Side-chain swaps in a minibinder against ThiS

The target is ThiS from Burkholderiales, a small sulfur carrier protein involved in thiamine biosynthesis. The binding site spans a face of its beta sheet, the neighboring loops and a short helix.

Target sequence: MKQITVNGEPRDVAEGTTLAQLVEALGQAPQALATAVNGEFIARDARATVHLAEGDAVFTFQPITGG

Starting binder, a helical design of 85 residues: SGEEEEEEEEEIEEEMRETFKSLFPPDREDLLKDFDVLLSFRGMSEKELDRKFEEVEKKLKNESKEAREFFAIFKRYVKKKKKKQ

This is the structural model for those sequences.
């Protein structure tokens, strides 16, 4: 298991977890979500290529109008 | 290739623009214009860019934490892009 943060909250993920898998696990609509890792914006199409590492800081952004 | 790199930047910037629009009320078109100015940074020195970022960050003081966090990520992106120029 690796420990990352998601919006500042600690979270454990299995070794080999991608950002795309994390988004799915969060239960959010992937097309309505924007994401960044370690302060770097990651496009939706690139999430499957991004492997999460120990200590990664993940931020997610959702449409505020979707409530 | 340079063509693939340009397409990736366009995709990222479009996603960032849509994200930016969703984080603010629809009557804040001034913030979207500020976003476009910063993203282009046409003719701006690094000092001018820094001053513009500070100005916009002041406008964001009363906005959501999510909006301010996103703007920090955007600022990092623009500064990296400017250094490549």
């Amino acid at each position: 298991m690796k420990q990352i943060t998601v919006n500042g909250e600690p979270r454990d993920v299995a070794e080999g977890t991608t950002l795309a898998q994390l988004v799915e696990a969060l239960g959010q609509a992937p097309q309505a979500l924007a994401t960044a890792v370690n302060g770097e914006f990651i496009a939706r199409d690139a999430r499957a290529t991004v492997h999460l590492a120990e200590g990664d800081a993940v931020f997610t952004f959702q449409p505020i109008t979707g409530g | 290739s340079g063509e693939e790199e340009e397409e990736e930047e366009e995709e990222i910037e479009e996603e960032m623009r849509e994200t930016f629009k969703s984080l603010f009320p629809p009557d804040r078109e001034d913030l979207l214009k500020d976003f476009d100015v910063l993203l282009s940074f046409r003719g701006m020195s690094e000092k001018e860019l820094d001053r513009k970022f500070e100005e916009v960050e002041k406008k964001l003081k009363n906005e959501s934490k999510e909006a301010r966090e996103f703007f920090a990520i955007f600022k990092r992106y623009v500064k990296k892009k400017k250094k490549k120029q």

On the target, A34, A36, G39, F41, F59 and F61 form a nonpolar patch, bordered by charged E40, R44 and D45 and by the loop from Q62 to I64. The binder covers it with helices 1 and 4. Every structure and outcome here is a computed view of the interface, not a laboratory measurement. Each mutant is made from and compared with the incumbent, the best design so far. Swapped residues always belong to the binder.

1. E46L+I73V changes E46 in helix 3, which has no lasting target contact, and I73 in helix 4, which rests on target A36, G39, F41 and F61. The pair is predicted to be affinity-neutral, and the starting design remains the incumbent. L46 stays clear of the target and V73 keeps the same partners, so a slightly smaller branched side chain seems sufficient.

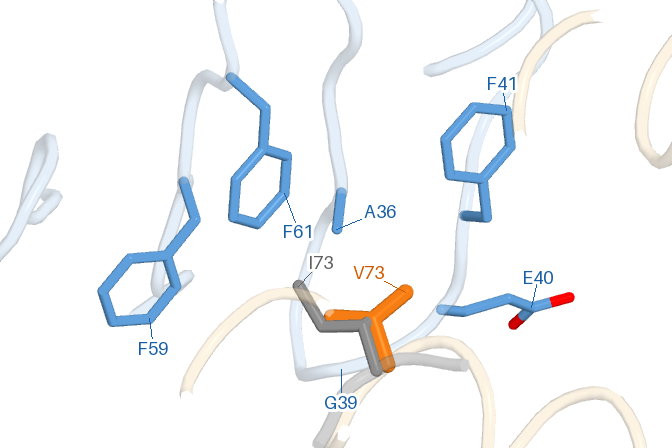
I73V, with the old side chain in gray, the new one in orange, and target residues including A36, G39, F41 and F61 in blue. Each close-up shows one of several predicted models, with close polar atoms joined by dashes; only those that persist from model to model count as bonds in the text.

2. E66I+E69N+I73M alters helix 4. E66 lies against target F61 and hydrogen bonds to the target's Q62 backbone, E69 covers target F59 and F61, and I73 sits on the nonpolar patch. On this prediction, the swaps would weaken binding, and they are dropped. I66 loses the hydrogen bond, N69 only grazes target F61, and M73 gives up target A36 and G39. Thinner coverage of the patch is a likely cause.

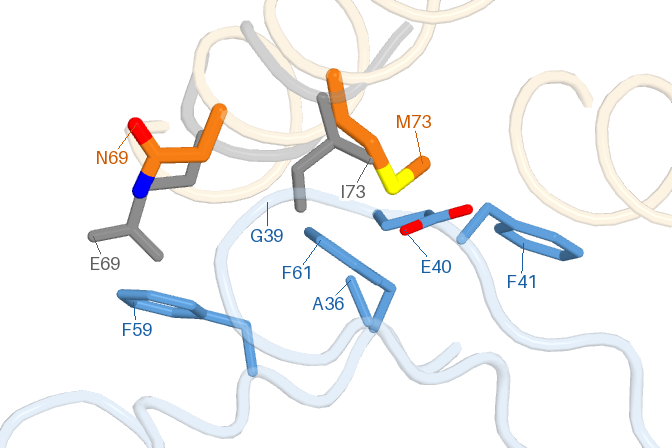
I73M and E69N beside target A36, G39, F41, F59 and F61.

3. T19V+F24S+E66Y replaces T19, on target A34 from helix 1, loop residue F24, without a regular partner, and E66, on target F61 and Q62. The predicted hold is far looser, so the incumbent stays. The mutant cannot be placed reliably on the target. Tyrosine may crowd the site, or losing F24 may disturb the binder's fold, but there are no contacts to judge by.

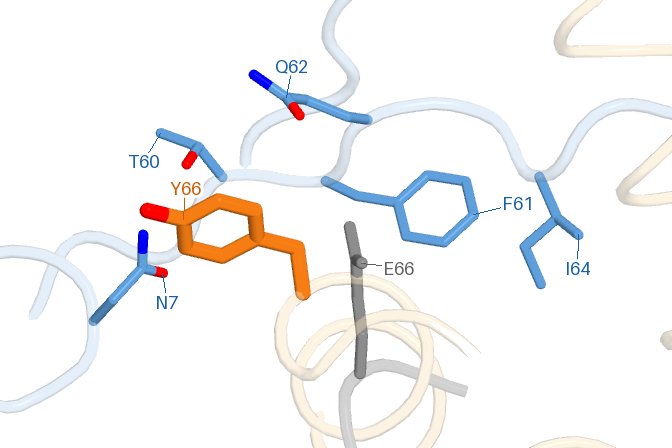
E66Y near target T60, F61, Q62 and I64.

4. E11M+I73A removes a helix 1 acid near the similarly charged target D45 and shortens I73 over the nonpolar patch. When modeled, the complex is destabilized, and neither swap is kept. M11 just brushes target D45, and binder I12 picks up target A43. A73 skims target A36 and G39 and reaches neither aromatic ring, a loss that probably outweighs any relief of repulsion.

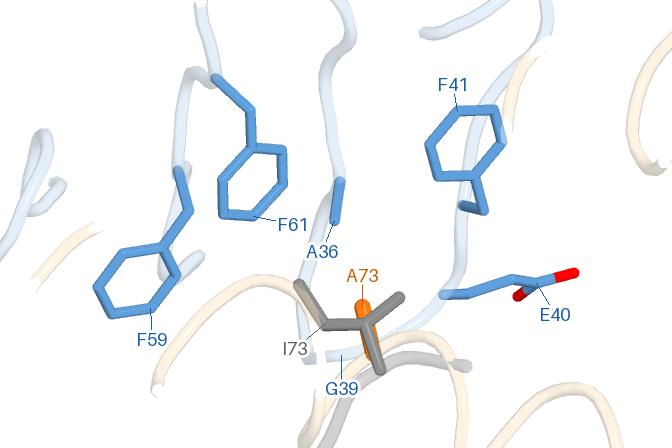
I73A facing target A36, G39, F41 and F61.

5. E66D+R76K+K80N changes three helix 4 residues: E66 on target F61 and Q62, R76 on target G39, and K80, salt-bridged to target E40. The mutant is predicted to perform on par with the incumbent, which stays. D66 keeps target F61 without the hydrogen bond, K76 bonds to the target's N38 backbone, and N80 has no regular partner. These polar contacts at the rim appear exchangeable or dispensable.

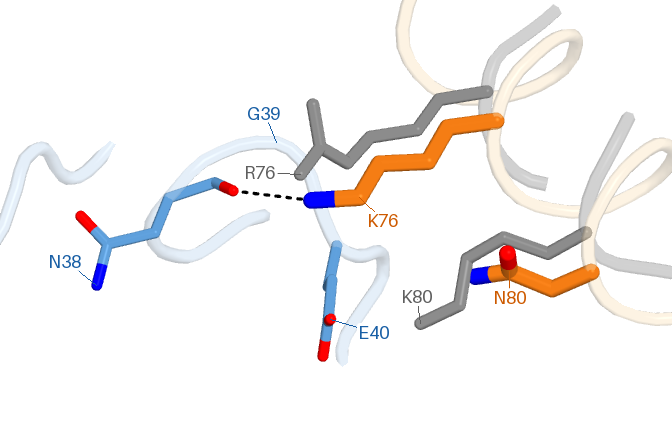
R76K and K80N alongside target N38, G39 and E40.

6. E15W+F70Y involves both contact helices. E15 lies against target F41, A43 and R44, holding that arginine by a salt bridge and a hydrogen bond to its backbone, while F70 meets target F41 and F61. The change is computed to reduce affinity greatly and is discarded. No dependable binding mode emerges. Tryptophan cannot reproduce the charge pairing, and the tyrosine hydroxyl may be costly to bury, so either could be responsible.

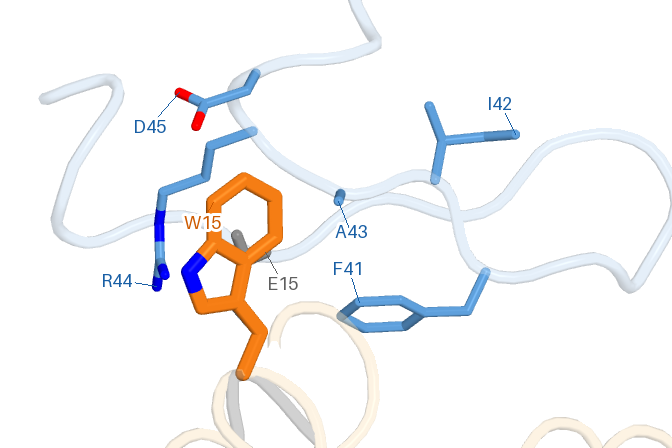
E15W laid onto the incumbent's pose, with target F41, A43, R44 and D45.

7. S22Y+I73V enlarges S22, which meets target P63 from helix 1, and trims I73 on the nonpolar patch. Predicted binding is about the same, and the incumbent stands. Y22 still rests on target P63, while V73 retains target A36, G39 and F41 but not F61. Position 22 apparently has room for a ring.

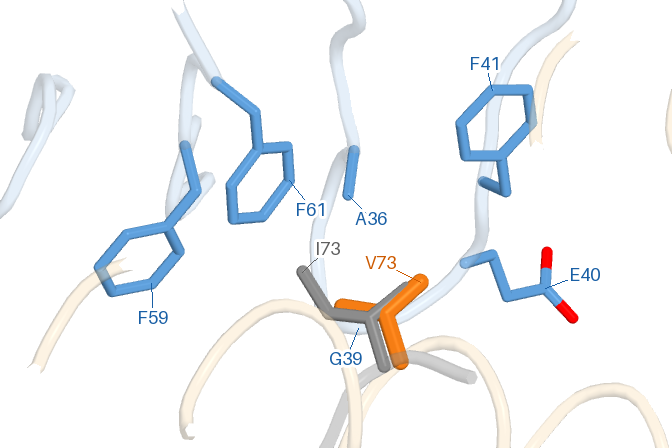
I73V among target A36, G39, F41 and F61.

8. E69M+F70I+K80R swaps E69 on target F59 and F61, F70 on target F41 and F61, and K80, paired with target E40. The modeled hold is tighter, and this mutant becomes the incumbent. All three positions keep their partners. Methionine plausibly suits two aromatic rings better than a charged glutamate does, although its contribution is not isolated.

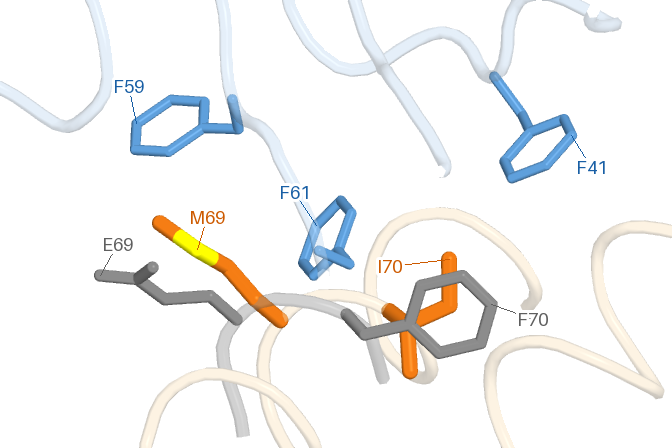
F70I and E69M against target F41, F59 and F61.

9. M16D+L23Q+P25V changes M16, on target F41 from helix 1, and two residues around that helix's end. L23 lightly touches target Q62 and I64, and P25 grazes target I64. The modeled complex is severely destabilized, so the swaps are dropped. The binder has no well-defined placement. Pressing a charged aspartate against an aromatic ring is a likely problem, though the other swaps may contribute.

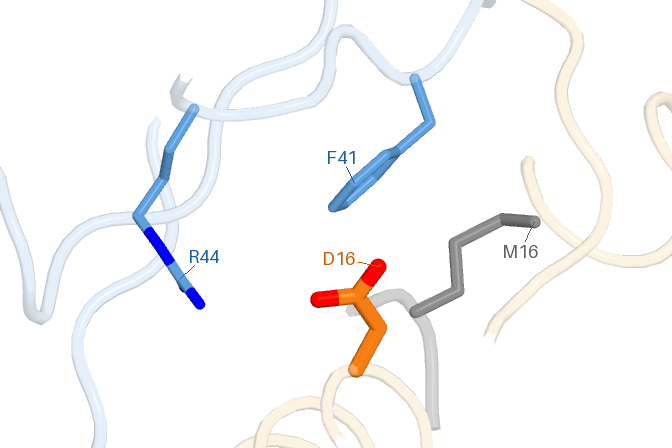
M16D overlaid on the incumbent's pose, near target F41 and R44.

10. M69K+I70F+R76L replaces M69 on target F59 and F61, I70 on target F41 and F61, and R76, which now only brushes target N38 and G39. The mutant performs worse than the incumbent in the prediction and is set aside. K69 and F70 keep those aromatic partners, and L76 rests on target G39. Binder I12 gains target A43 and binder E66 bonds to target Q62, but binder E15 leaves target F41 and binder S22 loses a backbone hydrogen bond with target I64. Returning a charge to position 69 may be the main cost.

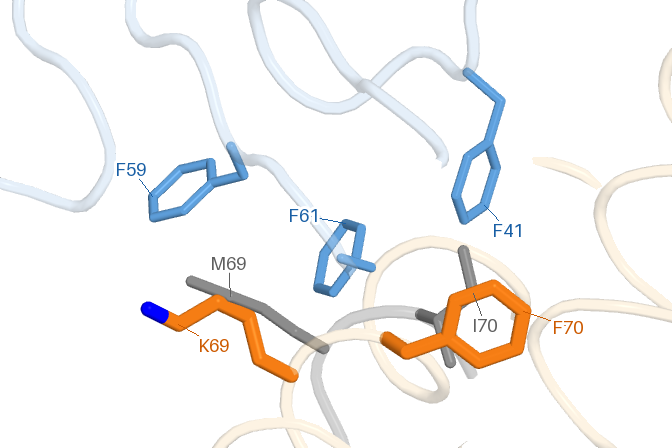
M69K and I70F beside target F41, F59 and F61.

11. E11D+S22T+I70H alters E11 near target D45, S22 on target P63 and the I64 backbone, and I70 on target F41 and F61. This is predicted to be a strongly affinity-reducing change, and the incumbent stays. The binder shifts, bringing D11 to target P63 and H70 to target F59 and F61, while T22 loses contact. Binder E15 loses its salt bridge to target R44, and binder T19 leaves target F61. A polar histidine may fit poorly at the nonpolar center.

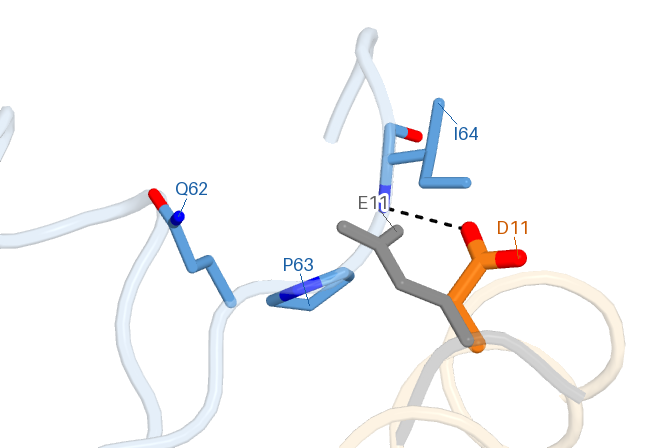
E11D with the old binder laid onto the new pose, near target Q62, P63 and I64.

12. E15L+S22V+P25F puts nonpolar side chains in place of E15, the partner of target R44, and of S22 and P25, along the target's P63 and I64 loop. On this prediction, binding would be much weaker, and nothing is carried forward. The mutant finds no trustworthy orientation. Leucine can form neither of the glutamate's polar bonds, a plausible cause, and removing the proline could also reshape the binder's loop.

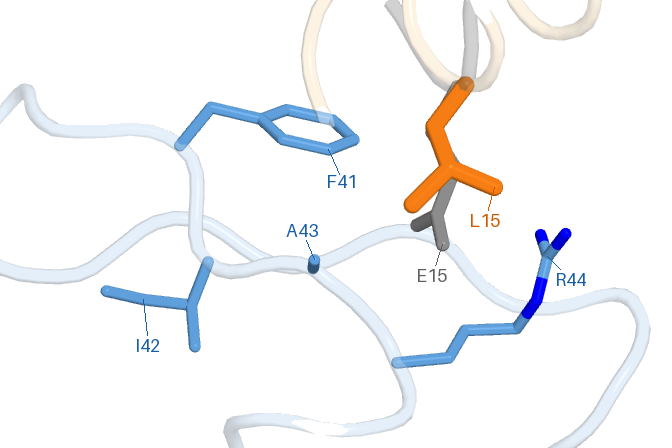
E15L placed on the incumbent's pose, with target F41, I42, A43 and R44.

13. S22D+I73V adds a charge beside target P63 and I64 and shortens the side chain over target A36, G39, F41 and F61. The computed hold is much as it was, leaving the incumbent in place. D22 preserves both contacts, probably helped by the hydrogen bond running from backbone to backbone. V73 keeps only target G39 and F41, while binder R76 gains a bond to the target's N38 backbone.

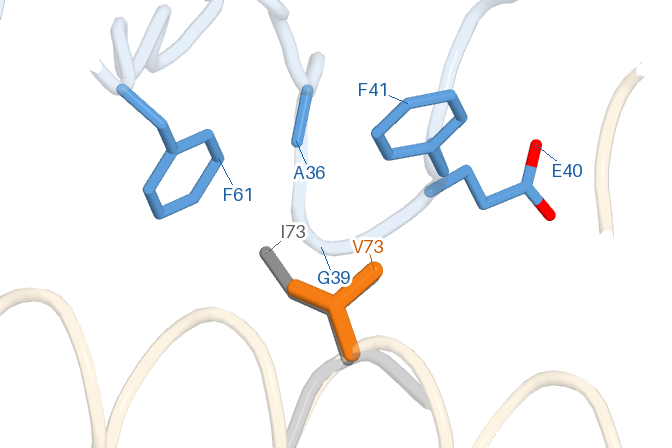
I73V next to target A36, G39, F41 and F61.

14. E15W+M16L+R76E changes E15 on target F41, A43 and R44, M16 on target F41, and R76 at the fringe of target N38 and G39. When modeled, the complex is greatly destabilized, and the mutant is discarded. Its position on the target is uncertain. Every mutant lacking E15 has fared similarly, which suggests that this glutamate matters, although it is never swapped alone.

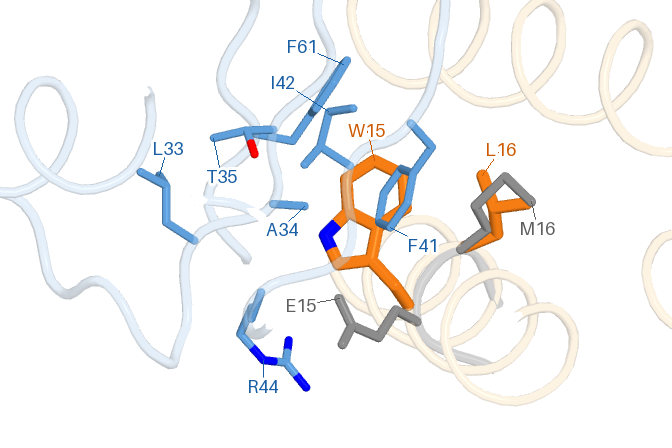
E15W and M16L laid onto the incumbent's pose, with target A34, F41, R44 and F61.

15. E8R+E66Q replaces E8 in helix 1, which has no lasting target contact, and E66, now touching only target F61. The mutant is predicted to outperform the incumbent and takes its place. Q66 keeps that contact and restores the hydrogen bond to the target's Q62 backbone, while R8 has no regular partner. A neutral amide may sit better beside the ring, and the binder's reduced negative charge may also help.

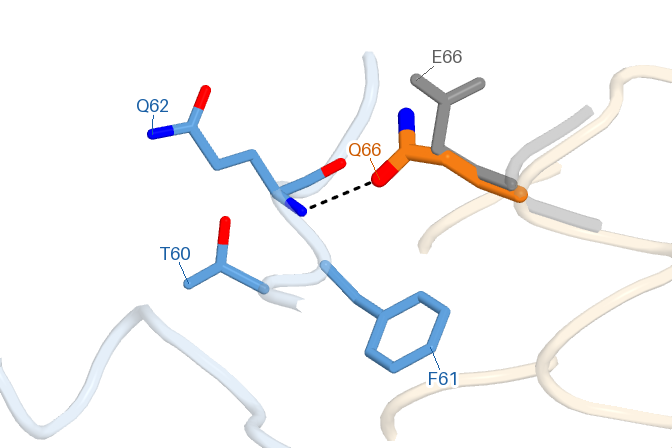
E66Q with target T60, F61 and Q62.

16. E4A+L49V+I70F changes E4 in helix 1 and L49 in helix 3, neither in regular contact with the target, and I70 on target F41 and F61. The combination is predicted to enhance affinity and is kept. A4 and V49 remain off the interface, and F70 meets the same rings. Binder R8 gains a salt bridge to target D45, and binder I12 and I73 gain target F41 and A36 respectively, while binder T19 leaves target F61. Phenylalanine may fill the center better, or the distant swaps may subtly reseat the helices.

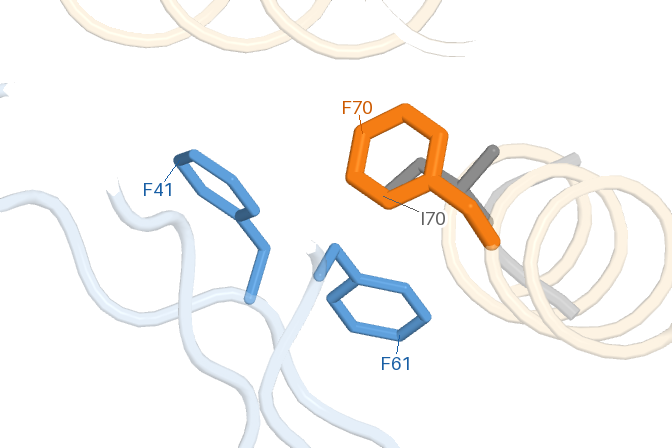
I70F against target F41 and F61.

Mutant 16 is the best design overall, with predicted binding far better than at the start. It carries E4A+E8R+L49V+E66Q+E69M+K80R, with position 70 back to phenylalanine, and its interface is modeled with confidence.

Final binder: SGEAEEEREEEIEEEMRETFKSLFPPDREDLLKDFDVLLSFRGMSEKEVDRKFEEVEKKLKNESKQARMFFAIFKRYVKRKKKKQ

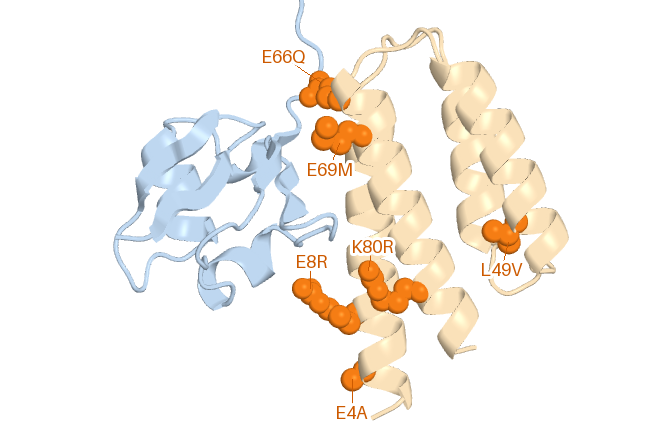
The whole final complex, with the target in pale blue, the binder in pale orange and side chains that differ from the start as orange spheres.

The predictions favor a binder that covers target F41, F59 and F61 with nonpolar side chains. On the binder, that means I12 and M16, methionine at 69, phenylalanine or isoleucine at 70, and isoleucine or valine at 73. Around this center they favor binder E15 paired with target R44, binder Q66 reaching the target's Q62 backbone, and binder R8 near target D45. Binder position 22 can take serine, aspartate or tyrosine against target P63, and the salt bridge from binder position 80, absent in the final interface, seems optional.

The binder changes to avoid, on these predictions, are replacing E15, putting a charge at 16 or 69, adding polarity at 70, and using alanine or methionine at 73. Because every mutant combines swaps, each of these preferences remains an inference.